# A minibinder on the helical face of a solute-binding protein

The starting binder covers a largely hydrophobic surface, where the target's C-terminal helices lie beside tyrosine-bearing strands and charged side chains line the rim. The target is a solute-binding protein family 3/N-terminal domain-containing protein from Coriobacteriia, and the binder has 91 residues and three helices. All structures and binding effects described here are predictions, and none has been measured.

Target sequence: MLLDGEIDLICGCYSIADSRLENFDFSPAYYDDKVVAVVQNSSMTETIDDLKGRSFGTMAGSNAAPLLSIKLYEIGFSDGEVVTANEDNSDCTFDTWRLLQFPSYQELSDALEAGDVDAMVLDSAIAQTYLDDKRAVLEDFVVAEQSYGVATQKGSELSQPVADAVQEMLDDGTIEALVNKWN

Starting binder: SDDDDAKLLSLLQKFVSLFLRFIKPQVEKGAVDFFIAFLLIDILMFIQKKFMKKSKDPSEEDIEEFEEIEEEAEEVKKEIRKKKKKAKKKQ

A model of the two together, with the target as the first chain:
């Protein structure tokens, strides 16, 4: 149980991939999405490489920022080291990119339109609200697929009954209702 | 069996109690998103309800623990919301 907190320790403007997850059993995923990058068509951005040296925006408090930093490290875009950061990590500079975090998706969307960021990075479902004929999702770049499950100690007597309960809640619409409650 | 169901309920309650103690600091330091934390807390409450129903003769200790966990879960969510509002005001 204590290790569940370490699963989510990759946060803020810096992150290193962590392999400590291997010691758990997981229920079926109760929440799936992917994190994508949205750009202005006018920027002529077609691939992630076009964003080298540029700014990426996220919503403050979401997992998009740590997931983005991990992804850019994994594909060799960035060395993963923060060069400078302000106190709340809302403005972080890396070797090859800059992270700016915004207090709302509307402000993030306005920043993309204004050119204050070159990409907005967010859950695909939310991105649909802010897409129009002047914007595009980078098709060959998925920041992360986020599958969230209940983690139990590997081999625990709880693992299968918890997994079964989550599956039942998926099948009967309970989890969908909970997602809507907190969205 | 009924003994197995009661054992599983007790184990789940220990698991959930430990989770509730550790989730608050994880959210406070930004390791877990607020939405995911609230969603997972509620999923665990529903799982506890399912285990309670399977345990046809829960002990008075199990019933009391169920109620204590439900109260703690609501308190944890309230504390997380309060700190979110405080941090937002400062920024």
């Amino acid at each position: 149980m204590l290790l569940d907190g370490e699963i989510d320790l990759i946060c803020g403007c810096y992150s290193i991939a962590d392999s400590r997850l291997e010691n758990f059993d997981f229920s079926p995923a109760y929440y799936d999405d992917k994190v994508v990058a949205v750009v202005q068509n006018s920027s002529m951005t077609e691939t992630i490489d076009d964003l080298k040296g540029r700014s990426f925006g996220t919503m403050a408090g979401s997992n998009a920022a740590p997931l983005l930093s991990i992804k850019l490290y994994e594909i060799g875009f960035s060395d993963g080291e923060v060069v400078t950061a302000n106190e709340d990590n809302s403005d972080c500079t890396f070797d090859t990119w800059r992270l700016l975090q915004f207090p709302s998706y509307q402000e993030l969307s306005d920043a993309l339109e204004a050119g204050d960021v070159d990409a907005m990075v967010l859950d695909s479902a939310i991105a649909q609200t802010y897409l129009d004929d002047k914007r595009a999702v980078l098709e060959d770049f998925v920041v992360a697929e986020q599958s969230y499950g209940v983690a139990t100690q590997k081999g625990s007597e709880l693992s299968q009954p918890v997994a079964d309960a989550v599956q039942e809640m998926l099948d009967d619409g309970t989890i969908e209702a909970l997602v809507n409650k907190w969205n | 069996s009924d003994d197995d169901d009661a054992k599983l309920l007790s184990l789940l309650q220990k698991f959930v109690s430990l989770f509730l103690r550790f989730i608050k600091p994880q959210v406070e330091k930004g390791a877990v998103d607020f939405f995911i934390a609230f969603l997972l807390i509620d999923i665990l409450m529903f799982i506890q309800k399912k285990f309670m129903k399977k345990s046809k003769d829960p002990s008075e200790e199990d019933i009391e623990e169920f109620e204590e966990i439900e109260e703690e879960a609501e308190e944890v969510k309230k504390e997380i919301r309060k700190k979110k509002k405080k941090a937002k005001k400062k920024q």

Mutations always refer to the binder. Each mutant is built on the running best, initially the starting binder, and compared with it.

## The helical face and its rim

With V32→F, I47→Y and K77→E together, computed binding goes down sharply. Beforehand, binder I47 in helix 2 rests on target A165, binder K77 in helix 3 lies against target W182 near the like-charged K181, and binder loop residue V32 has no stable partner. The mutant cannot be placed reliably, so its contacts are unknown. Tyrosine may be too bulky at position 47, but any of the mutations could be responsible, and all are dropped.

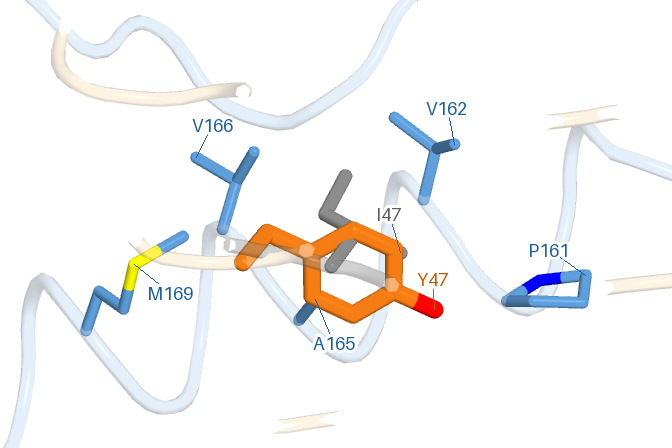
I47→Y near target P161, V162, A165, V166 and M169, with the old side chain in gray, the new one in orange and target residues in blue. Here and below, any dashes link polar atoms that lie close in one sampled model; the text goes by what most predictions agree on, which may be fewer bonds.

The mutant carrying L11→V, F22→M and F51→H ranks lower and is set aside. In binder helix 1, V11 still meets target L158, and position 22 has no lasting contact either way. In helix 2, H51 gives up the phenylalanine's packing on target P161. Binder K7 loses its salt bridge to target E157, and binder K50 leaves target A165 and M169. The loop after helix 1 gains contacts with target Y105 and M59, but brings binder D33 near the like-charged target D123. Looser packing around position 51 is one plausible cause.

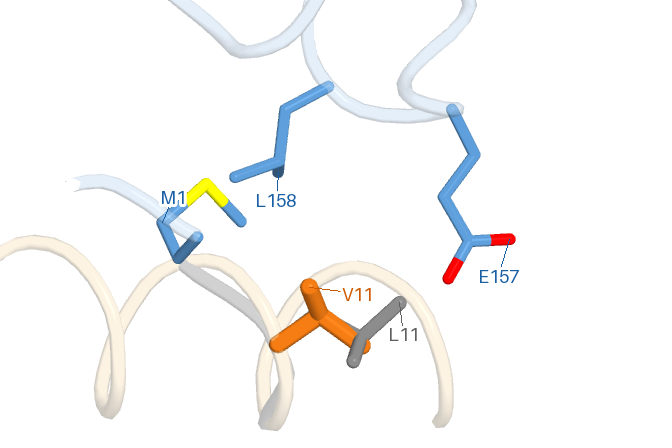
L11→V beside target M1, E157 and L158, with the old binder laid onto the new pose.

V27→K, in helix 1, is expected to give a weaker binder, so valine stays. Neither side chain holds a contact with the target. Elsewhere, binder F15 loses target V150 and T152, while binder F22 gains target I7. The effect appears indirect, perhaps a change in how helix 1 sits.

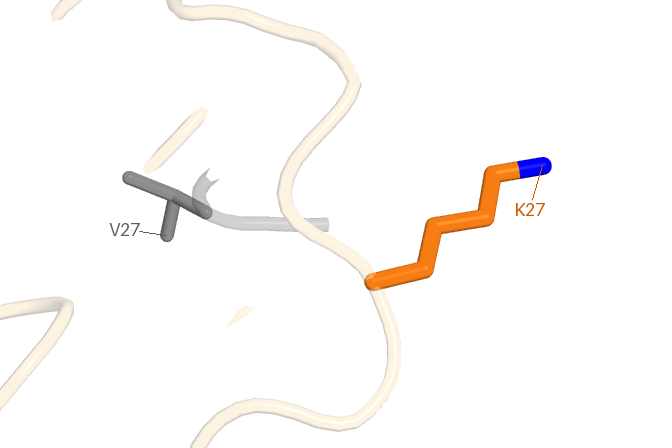
V27→K, with the old binder laid onto the new pose and no target residue close enough to draw.

## The connecting loop and helix 2

D33→N leaves computed binding about level. The loop aspartate has no regular partner, whereas asparagine hydrogen-bonds to target D123 and lies against target I126. A neutral amide suits an acidic neighbor, but these contacts bring no clear gain here, and the running best is unchanged.

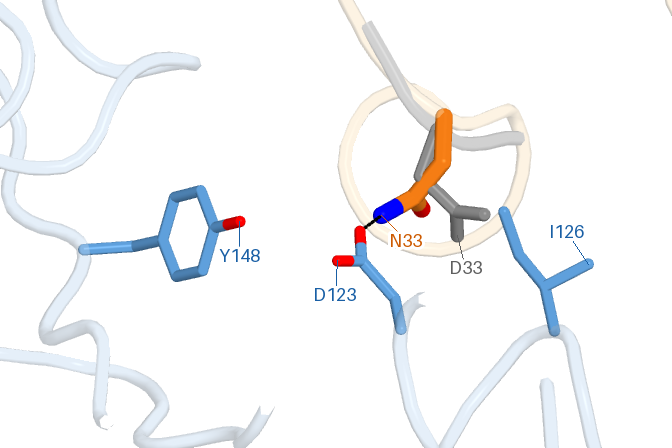
D33→N near target D123, I126 and Y148, with the old binder superposed on the new pose.

Combining G30→W, D42→W and L44→I gives a mutant that ranks far lower and is discarded. In the running best, loop residue G30 has no settled contact, and L44 in helix 2 only grazes target V150. Binder D42, also in helix 2, sits against target L178 and W182, forms a salt bridge with target K181 and hydrogen-bonds to W182. Tryptophan cannot replace that carboxylate chemistry, which makes D42→W a likely contributor. The mutant has no trustworthy placement, however, and the three effects cannot be separated.

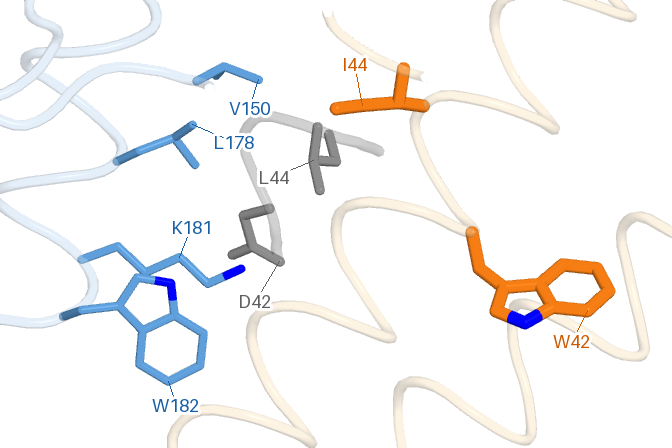
D42→W and L44→I with target V150, L178, K181 and W182, the mutant laid onto the earlier design's pose.

L12→V, V32→K and I43→K together are expected to make a much weaker binder, and none is kept. Binder L12 in helix 1 originally brushes target L158 and V162, and binder V32 has no steady partner. Binder I43, in helix 2, nestles among target Y30, M169 and I175. Placing a lysine charge in this nonpolar patch is probably costly, though the mutant's pose is too uncertain to confirm it and the other mutations may contribute.

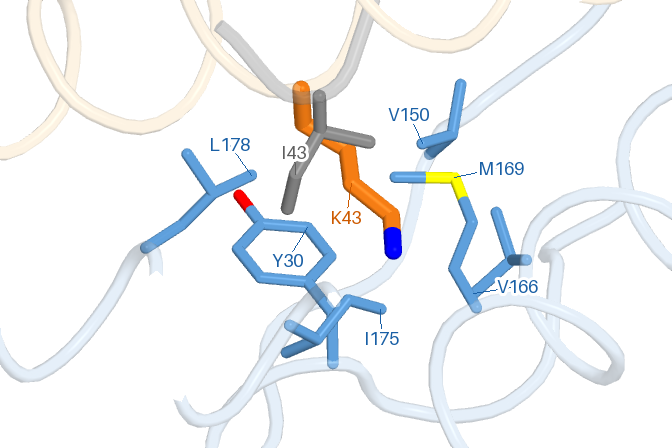
I43→K among target Y30, V150, V166, M169, I175 and L178, the mutant laid onto the earlier design's pose.

## Helix 1, the loop and the C-terminal tail

F15→Y, in helix 1, ranks about the same and is not retained. Phenylalanine lies against target V150, T152 and L158. Tyrosine keeps T152 and hydrogen-bonds to the backbone of target A151, while binder L8 loses target P161. The new polar contact may roughly offset the lost hydrophobic packing.

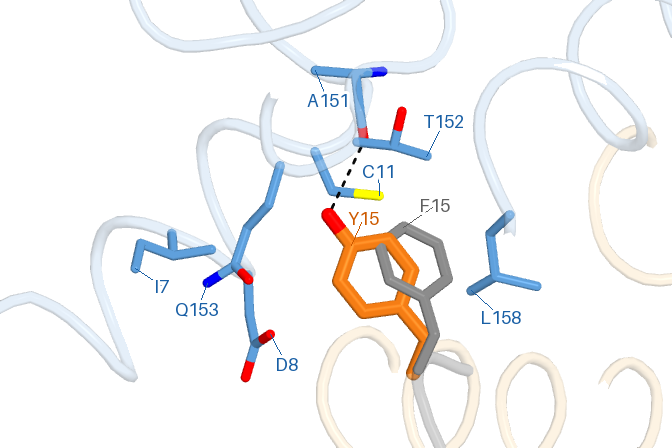
F15→Y with nearby target residues, including A151, T152 and L158.

Computed binding hardly moves with Q91→N at the binder's C terminus. Glutamine has no persistent contact here, and the shorter asparagine hydrogen-bonds to target Q106. A bond from a presumably mobile chain end may be worth little, and Q91 stays.

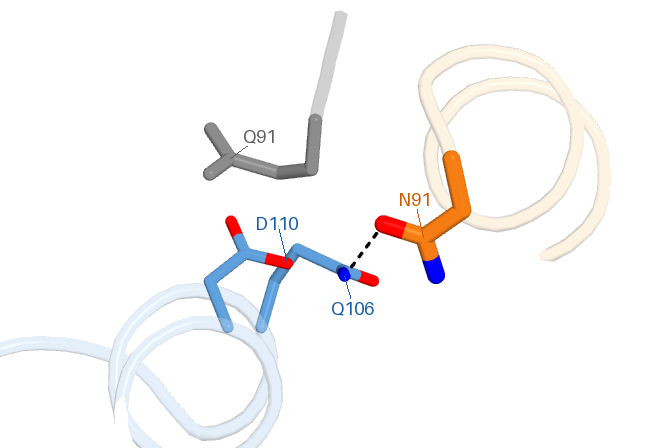
Q91→N near target Q106 and D110, with the old binder laid onto the new pose.

With F22→Y, A31→Q and D33→N, computed binding goes up, and this mutant becomes the running best. None of the original side chains has a stable target contact. Now binder Y22 in helix 1 meets target L9. In the loop, Q31 hydrogen-bonds to the backbone of target P103, and N33 bonds to target D123 while touching I126. Binder L12, F34 and A87 also gain packing on target L158, I126 and Y130, respectively. The wider footprint plausibly explains the gain. D33→N alone makes little difference, so one or both of the other mutations seem necessary, possibly acting with it.

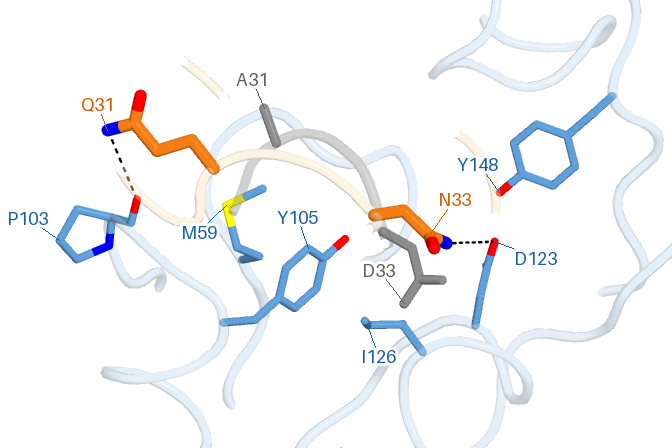
D33→N and A31→Q with target M59, P103, Y105, D123, I126 and Y148, the old binder superposed on the new pose.

The mutant with L11→F, L12→I and Q91→N ranks level with the new running best and is not carried forward. Binder F11 keeps the contact with target L158, binder I12 only skims that residue, and binder L8 loses target E157. In the running best, Q91 now hydrogen-bonds to target S109 and R135 and rests on Y130, whereas asparagine retains only the S109 bond. These edges of the interface seem tolerant of small losses.

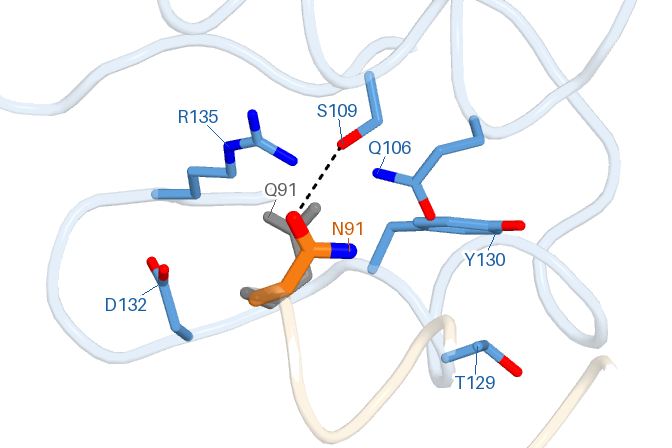
Q91→N with nearby target residues, including S109, Y130 and R135.

## Around the target's aromatic residues and C-terminal helices

F38→L, in helix 2, is expected to make a stronger binder and joins the running best. Both phenylalanine and leucine lie against target W182, so the contacts alone do not explain the gain. The smaller, branched side chain may fit more comfortably beside the indole ring.

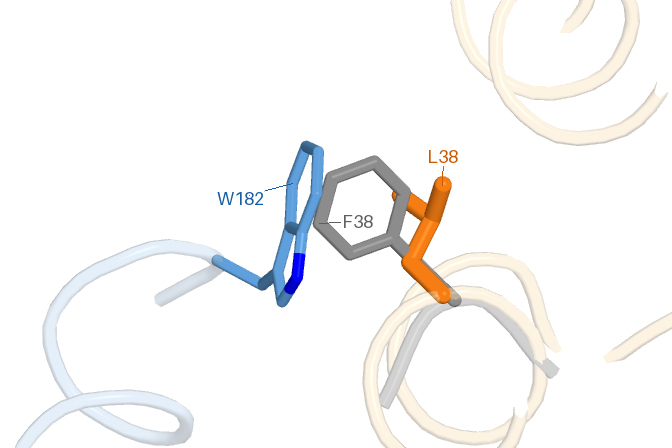
F38→L beside target W182.

After F35→L, also in helix 2, computed binding is essentially unchanged. Leucine preserves the phenylalanine's contacts with target Y31, A125 and W182 but no longer reaches V179 or N183. The retained hydrophobic packing appears sufficient, and the running best keeps F35.

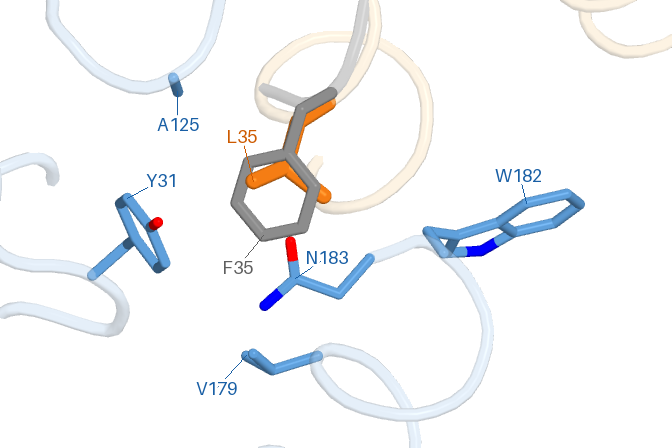
F35→L among target Y31, A125, V179, W182 and N183.

Q91→N, made alone on this running best, ranks about the same and is not adopted. The shorter amide stays against target Y130 but loses the hydrogen bonds to target S109 and R135, suggesting that they contribute little.

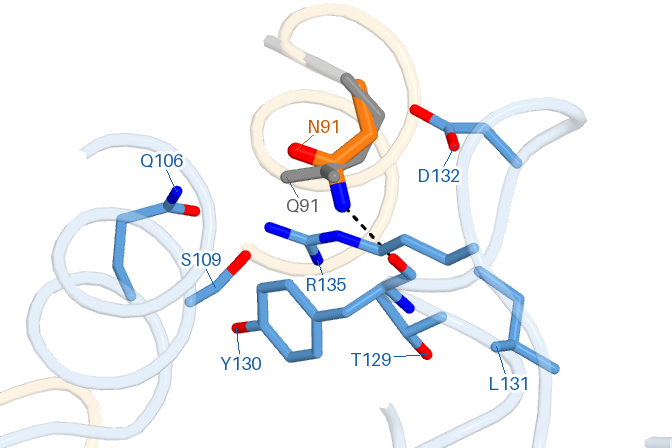
Q91→N with surrounding target residues, including S109, T129, Y130 and R135.

L8→I, L11→A and F46→I together are expected to give a binder of similar strength. In helix 1, I8 still meets target E157 and P161, and A11 still meets target L158. In helix 2, I46 keeps target M169 and L178 but loses T174. Binder K50 and K77 also stop packing on target A165 and W182, respectively. This less bulky set seems to cover enough of the surface, but the running best stands.

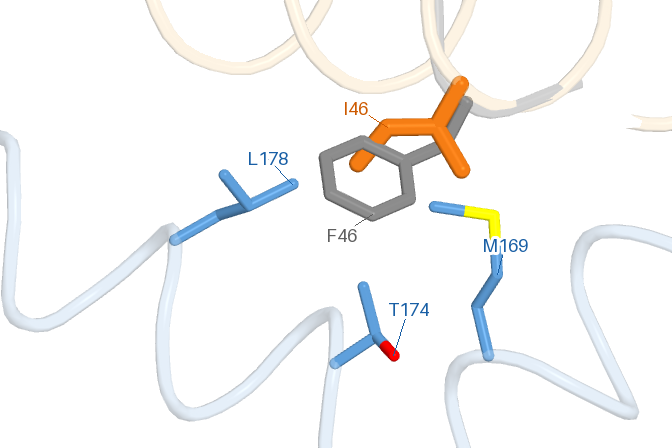
F46→I beside target M169, T174 and L178.

I36→L, in helix 2, leaves computed binding about where it is, so isoleucine stays. Both isomers sit against target Y31 and Y148, suggesting that hydrophobic character matters more here than branching. Binder K77 loses its contact with target W182 at no evident cost.

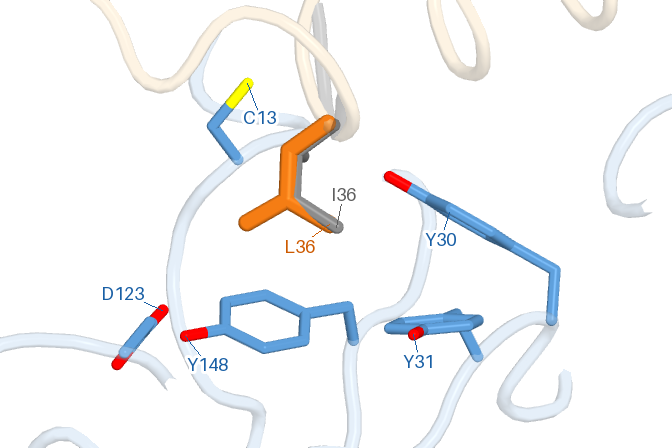
I36→L near target C13, Y30, Y31, D123 and Y148.

## The whole interface

The overall best design carries F22→Y, A31→Q, D33→N and F38→L. It ranks far higher than the starting binder, and its interface is predicted with confidence.

Final binder: SDDDDAKLLSLLQKFVSLFLRYIKPQVEKGQVNFFIALLLIDILMFIQKKFMKKSKDPSEEDIEEFEEIEEEAEEVKKEIRKKKKKAKKKQ

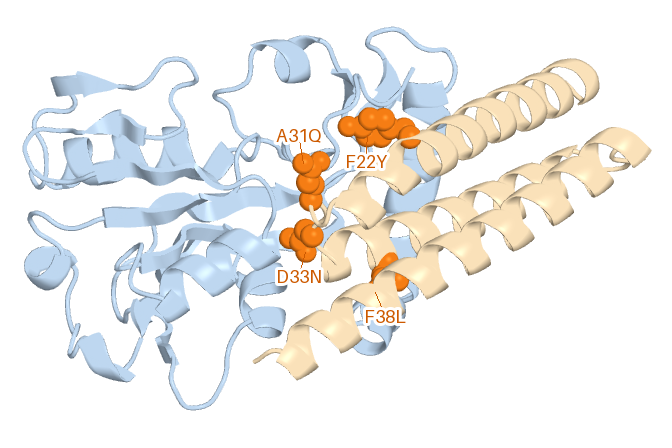
The final complex, with the target in pale blue, the binder in pale orange and side chains that differ from the start as orange spheres.

The predictions favor a hydrophobic helix at the center of the interface. Binder F35, I36, L39, L40, I43, F46 and I47 cover target Y30, Y31 and the neighboring helices, and leucine is preferred to phenylalanine at binder position 38, against target W182. At the rim, binder D42 and K50 supply charges complementary to target K181 and E168. Helix 1 adds nonpolar side chains at positions 8, 11, 12 and 15, around target L158 and P161.

Beyond this core, the predictions favor Y22, Q31 and N33 as a set of neutral side chains able to form hydrogen bonds. In the final model, binder Y22 bonds to the backbone of target E6 and I7, binder Q31 bonds to the backbone of target P103, and binder N33 rests on target I126. Leucine at binder position 35 or 36, tyrosine at 15 and asparagine at 91 are tolerated without clear benefit.

The predictions disfavor lysine at binder position 27. They also suggest avoiding a charge at 43, tryptophan in place of the acid at 42, tyrosine at 47 and histidine at 51, although each of these cautions rests on a mutant with several changes.